A tryptophan on a loop, flanked by leucines and a proline, marked the greasy center of this site on a pyridoxamine 5'-phosphate oxidase family protein. Every structure and binding outcome described here was computed, and none was measured.

Target sequence: MGAAEHPESPADTARRLLSRIAYATLATADSSGRPWATPVWLAARDDLTEFFWLSRPETRHSRNLAERPDLSFVVYDSTTPVGGAEALYVEAVAQQPAGGELSDAIAVFSAASVSRGERAWAEADVTGASPLRLYRARATELYVLDPDERRVRVDPRDSRSTSE

Starting minibinder, 78 residues: GPSKRELAARLSPPDARALLDAIERGDSAFLLHMAYGSIDLDESASESARNSAILASIVRRNPDKRDELRRYLAEVLG

Predicted starting complex, target first:
Amino acid sequence: MGAAEHPESPADTARRLLSRIAYATLATADSSGRPWATPVWLAARDDLTEFFWLSRPETRHSRNLAERPDLSFVVYDSTTPVGGAEALYVEAVAQQPAGGELSDAIAVFSAASVSRGERAWAEADVTGASPLRLYRARATELYVLDPDERRVRVDPRDSRSTSE
Amino acid sequence: GPSKRELAARLSPPDARALLDAIERGDSAFLLHMAYGSIDLDESASESARNSAILASIVRRNPDKRDELRRYLAEVLG
């Protein structure tokens, strides 16, 4: 029992969900606190500390984040049977990275895109005259559901499940 | 509502260029992200942003309309 790998760790559950589900639903708010929900195509850093997406800055969720960078988002498998719910919940702070941080962010986003069978992305796609920008959310809290559908905190510093 | 030509006529040069280049490359993923959240662009967004998102959505879903839109975009950029 103690040596056997029976249940997934919370971090492994989060990574499995992120590998299967490309979209997250962002929850943002304007300066008056009016909520707004919208899905984005989401990439994640393997250590679960940062998440990335592309948007036009003029979208409502992007304008909300420019005024109030705090957000939450969910990655949810709506196809699971009742009682088998699987979800990742993240609280985060979002911004557009710049300089060397942008170079790192686009490399992560591009790798996630390629791993899902999509195109590679370059800095030129998200800067200058491009209508698109890359956004980075730095996670402050992460949770998944246990078998009783209770939120279990994910420690982003837990070991990544990259081995056998 | 406005025709594809009318929508294209109101694009800024950068938005028209980005859309044309994506069409010419057959870049479905770029078009997806250009179109993404189009209902999320209200009157606070520029007319160009709104129109380019609508056009990106149309042409991504309807490949048979790419040549028509390419011609309209060339008129705007020419």

That tryptophan, target Trp121, met Phe30 and His33 on the binder's third helix. Farther along, binder Asp40 hydrogen-bonded to target Trp36 and His61. Each variant was made by mutating the best binder so far, called the template.

## Variant 1: S44E

Placed in the starting template, S44E seemed favorable to predicted binding. Binder Ser44, on a loop, had only grazed target Arg63. The longer, negatively charged glutamate packed against that arginine and formed a salt bridge. The mutation was kept.

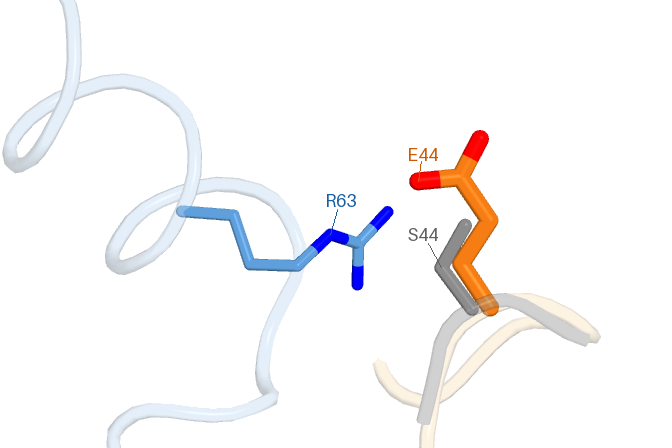
S44E beside target Arg63, with the old side chain gray, the new one orange and target residues blue. Dashes in these pictures mark polar contacts in a single prediction; some don't hold up in repeat predictions, and the text doesn't count them.

## Variant 2: A29T, F30W, L41V

Should the binder carry A29T, F30W and L41V, the prediction ran, its affinity would fall steeply. Binder Trp30 kept the phenylalanine's partners and Thr29 hydrogen-bonded to target Glu118, but the shorter Val41 lost target Arg56 and Glu58. No single mutation could be blamed, and none was kept.

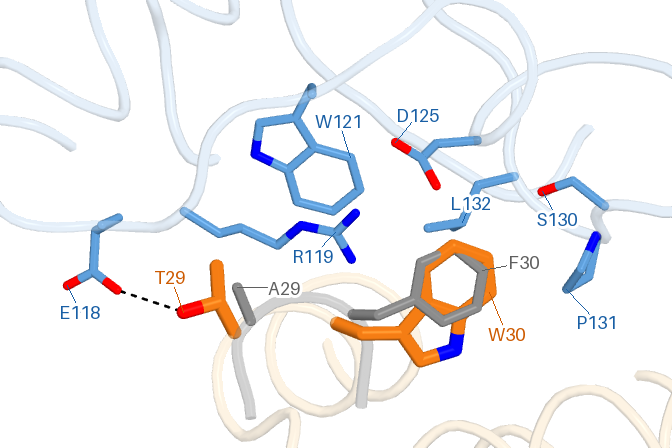
F30W and A29T near target Glu118, Arg119, Trp121 and Leu132.

## Variant 3: F30I

F30I on this target was a probable large impairment, as modelled. The isoleucine still met target Trp121 and Asp125 but exchanged Leu132 for Arg119. A flat phenyl ring perhaps fitted this patch better than a branched chain. Binder Phe30 stayed.

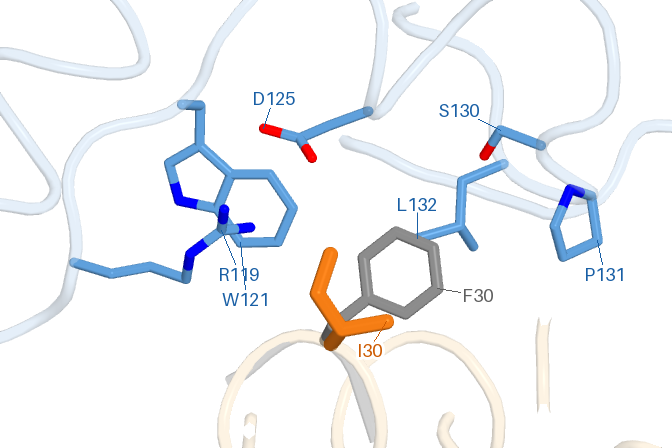
F30I among target Arg119, Trp121, Asp125 and Leu132.

## Variant 4: D27G, F30E, Y36F

In silico, D27G, F30E and Y36F together lowered affinity greatly. Binder Gly27 lost the salt bridge to target Arg119, and Phe36 lost hydrogen bonds to the backbone of target Pro39 and Val40. Binder Glu30, presumably ill suited to a greasy patch, lay against target Tyr23 instead. The template stood.

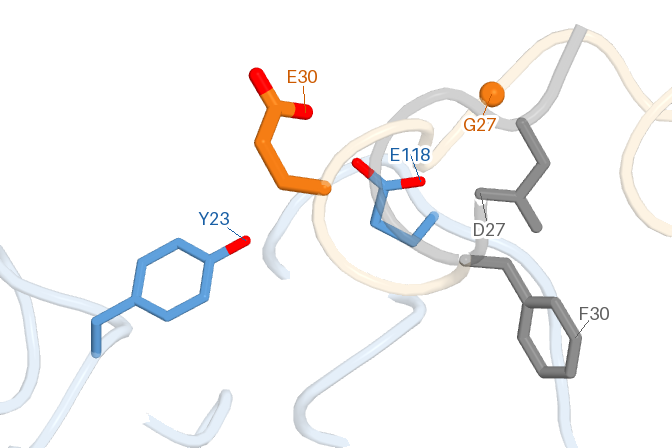
F30E and D27G with target Tyr23 and Glu118, the old binder overlaid on the new pose.

## Variant 5: A18F, A29Q, F30L

For A18F, A29Q and F30L, the predicted call was much reduced binding. Binder Leu30 retained target Trp121 but lost Asp125 and Leu132. That may have outweighed new contacts from binder Phe18 to target Ser130 and from binder Gln29 to target Glu118. All were discarded.

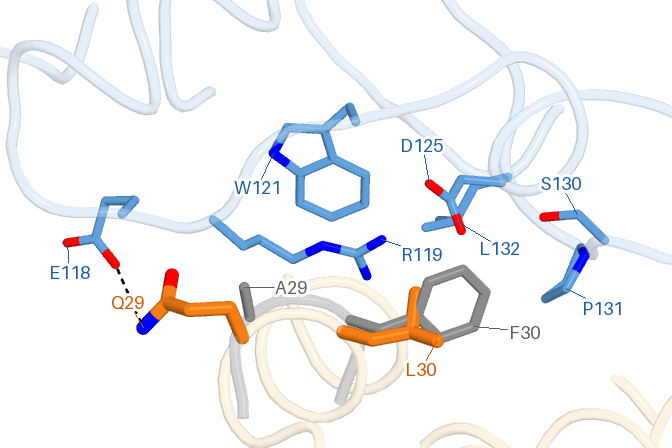
F30L and A29Q near target Glu118, Trp121, Asp125 and Leu132.

## Variant 6: D40H, S46Y, A53Y

After D40H, S46Y and A53Y, the binder was expected to bind far more loosely. It could not be placed reliably, so its contacts were unknown. The bulky rings plausibly disrupted the hydrogen bonds around binder Asp40 and between binder Ser46 and target Glu58. The template was unchanged.

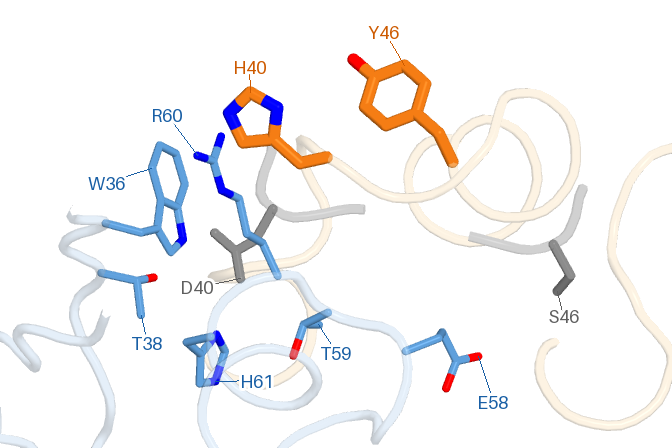
D40H and S46Y with target Trp36, Glu58, Arg60 and His61.

## Variant 7: S52P

In the template, S52P appeared highly unfavorable to predicted binding, and no trustworthy pose emerged. Binder Ser52 had hydrogen-bonded to target Arg56. Proline lacks both its hydroxyl and its backbone amide hydrogen, and may have distorted the fourth helix. Serine stayed.

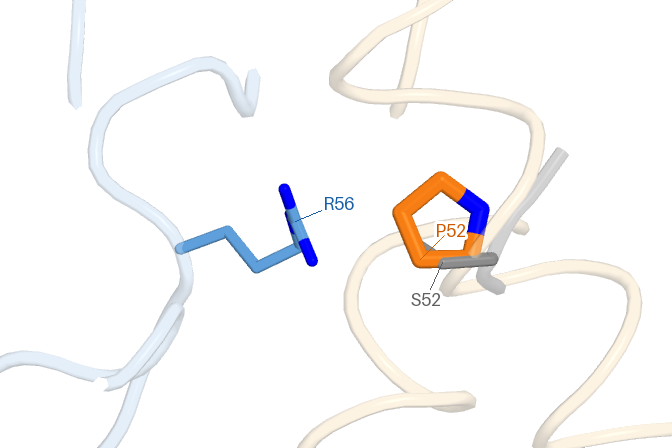
S52P with target Arg56.

## Variant 8: A29P

With A29P in the binder, affinity was predicted to rise. Binder Ala29 had rested on target Trp121, whereas proline found no stable partner. The pose shifted: binder Asp15 gained a salt bridge to target Arg56, and binder Arg25 and Asp27 packed against target Arg119. These gains perhaps offset the packing that binder Phe30 lost. This became the template.

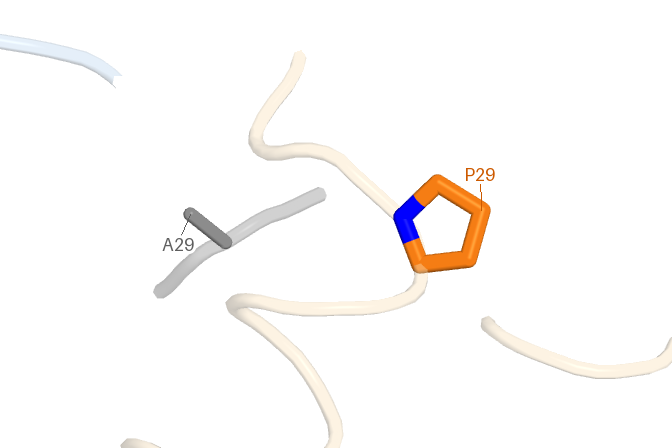
A29P, with the old binder overlaid on the new pose.

## Variant 9: Y36F

Y36F was computed to be a probable severe impairment. In the shifted pose, binder Tyr36 had hydrogen-bonded to target Arg119 and packed against Leu132. Phenylalanine merely brushed target Arg56. Only a hydroxyl had been removed, suggesting that it helped seat the ring. Tyrosine was retained.

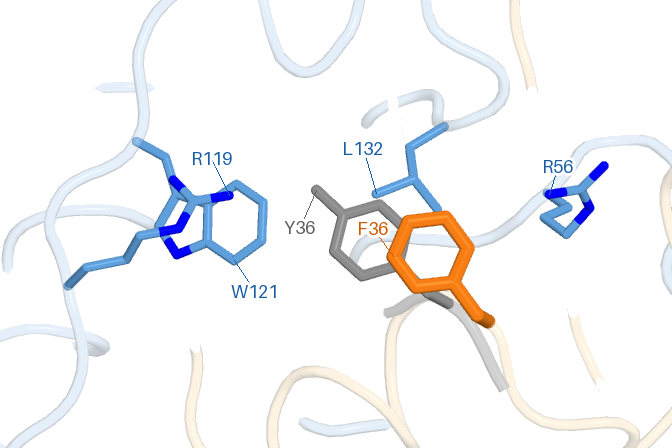
Y36F among target Arg56, Arg119, Trp121 and Leu132.

## Variant 10: D15L

In silico, D15L cut affinity sharply. The leucine, on the second helix, packed against target Pro131 but gave up the salt bridge to target Arg56. A greasy contact apparently could not replace the charge pair, and binder Asp15 stayed.

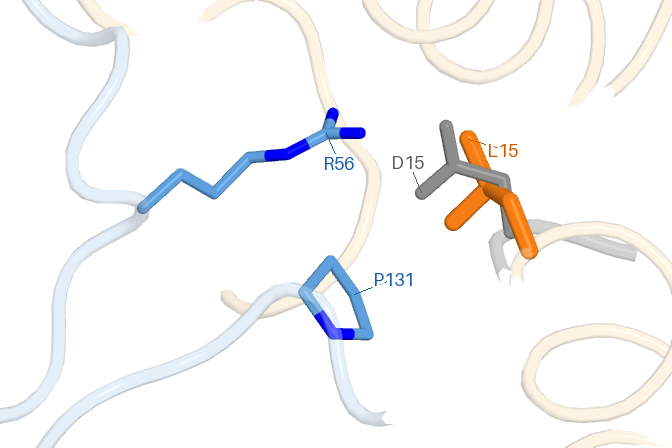
D15L with target Arg56 and Pro131.

## Variant 11: R25W, I39V, S46R

The prediction for R25W, I39V and S46R was greatly reduced binding. Binder Arg25 had leaned on target Arg119, binder Ile39 had made only glancing contacts, and binder Ser46 had hydrogen-bonded to target Glu58. Without a dependable new pose, the cause remained open. None was kept.

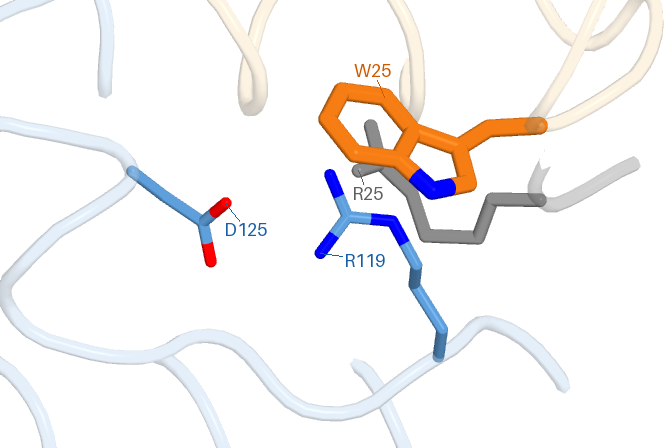
R25W near target Arg119 and Asp125, the variant overlaid on the earlier pose.

## Variant 12: P29A, G37Q, G78R

After P29A, G37Q and G78R, the modelled binder likely bound tighter. The pose moved again. Where glycine had offered no side chain, binder Gln37 packed against target Ser55, Arg56 and Leu132 and hydrogen-bonded to the Arg56 backbone. The restored binder Ala29 touched target Glu118, binder Phe30 returned to target Trp121, and binder Arg78 made no lasting contact. All three mutations entered the template.

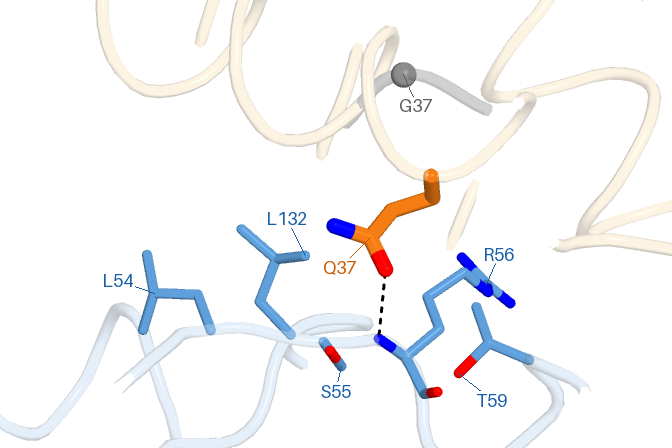
G37Q near target Ser55, Arg56 and Leu132, the old binder overlaid on the new pose.

## Variant 13: Q37G

Placed in the new template, Q37G seemed unfavorable to predicted binding. The glutamine's packing and hydrogen bond vanished, leaving a faint contact with target Thr59. This lone reversal supported crediting binder Gln37 with at least part of the preceding gain, and glutamine stayed.

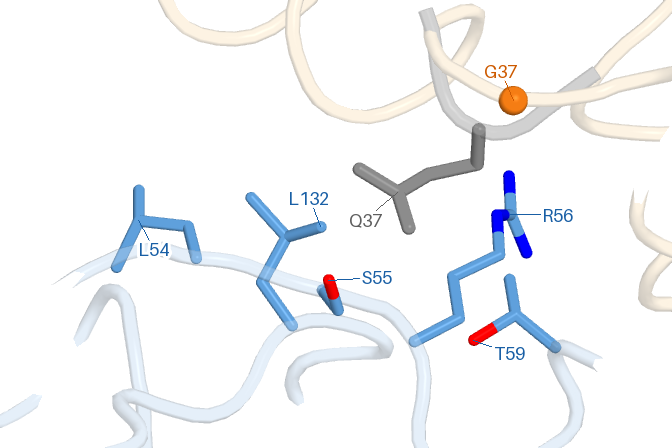
Q37G near target Ser55, Arg56, Thr59 and Leu132.

## Variant 14: H33N

Were the binder to carry H33N, its affinity was expected to plunge. Binder His33 had nestled among target Trp41, Leu54 and Trp121 while hydrogen-bonding to Glu118. Asparagine packed only against target Leu132, suggesting that the pocket needed a ring as well as polarity. Histidine remained.

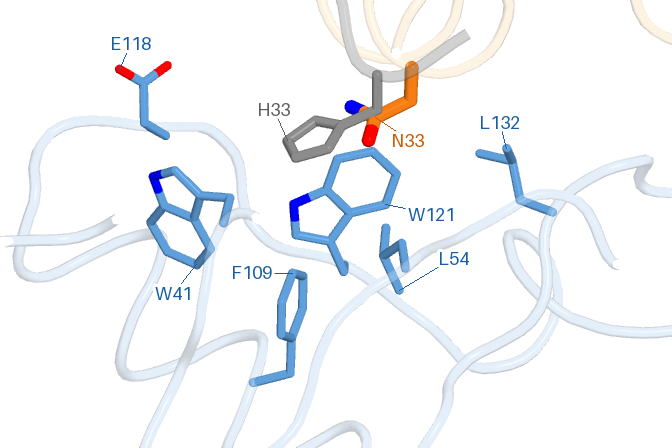
H33N among target Trp41, Leu54, Glu118, Trp121 and Leu132.

## Variant 15: E44D

E44D on this target was a probable major impairment in the prediction. Binder Glu44 now packed against target Arg63 without a salt bridge, while the shorter aspartate formed the bridge but lost the packing. Reach may therefore have mattered more than charge alone. The template held.

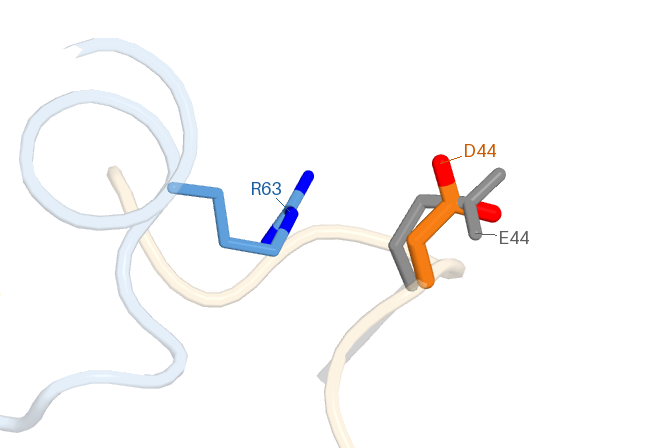
E44D beside target Arg63.

## Variant 16: E44S

In silico, E44S lowered affinity by a wide margin. Serine scarcely reached target Arg63, as at the start, and binder His33 lost its hydrogen bond to target Glu118. This again pointed to the length of glutamate, which was retained.

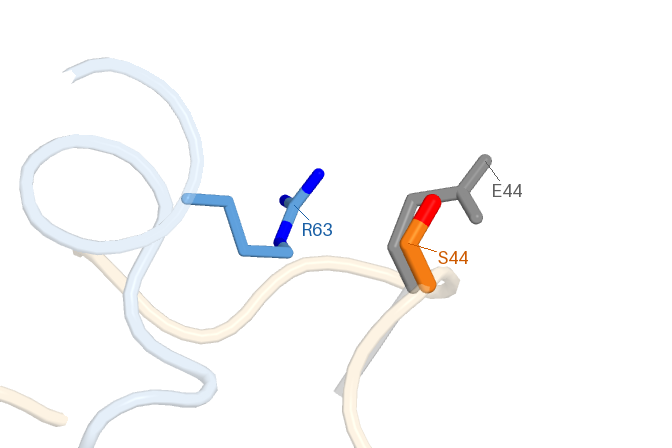
E44S beside target Arg63.

## Variant 17: D27E, F30W, H33V

For D27E, F30W and H33V, the predicted call was far weaker binding. Binder Glu27 preserved the salt bridge to target Arg119, but binder Trp30 lost target Pro131, and the small Val33 lost the packing against target Trp41, Leu54 and Trp121. The vacated pocket was a plausible cause, though not an isolated one. All were dropped.

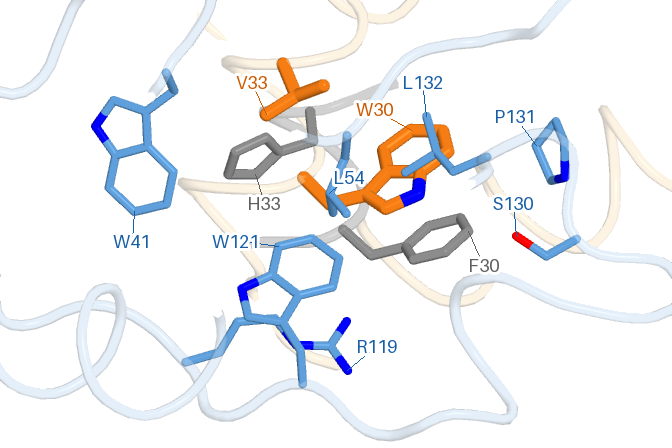
F30W and H33V among target Trp41, Leu54, Trp121, Pro131 and Leu132.

## Variant 18: R25T

After R25T, the binder was predicted to bind much more loosely. Binder Arg25 had sat near the like charge of target Arg119, and threonine made no persistent contact. Removing a repulsion might have been expected to help, so these local contacts did not explain the result. Arginine stayed.

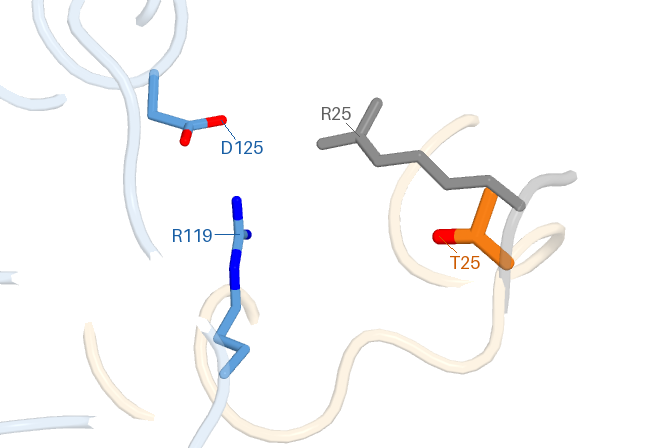
R25T near target Arg119 and Asp125.

## What the predictions favored

The best design was variant 12, which differed from the start by G37Q, S44E and G78R. Its predicted binding was far better, and its interface was modelled with confidence.

Final sequence: GPSKRELAARLSPPDARALLDAIERGDSAFLLHMAYQSIDLDEEASESARNSAILASIVRRNPDKRDELRRYLAEVLR

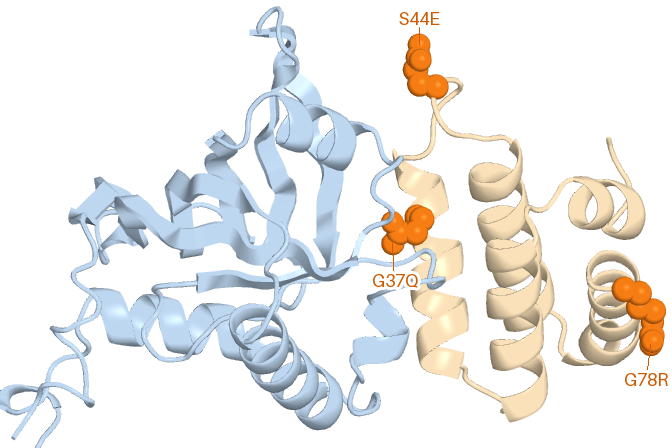
The final complex, with the target pale blue, the binder pale orange and side chains that differ from the start as orange spheres.

The predictions favored a third helix that set rings against the target's hydrophobic surface: Phe30 on target Trp121, Pro131 and Leu132, and His33 among target Trp41, Leu54 and Trp121. The same helix supplied hydrogen bonds to the target's backbone through the Tyr36 hydroxyl, the Gln37 amide and Asp40, although Asp40 was never mutated alone.

Around that core, they favored acidic residues facing the target's arginines: binder Asp15 toward target Arg56, a long Glu44 toward target Arg63 and, on less direct evidence, Asp27 toward target Arg119. They disfavored replacing the binder's rings at positions 30 and 33, removing the hydroxyl at 36, shortening 37 or 44, and putting leucine at 15, threonine at 25 or proline at 52.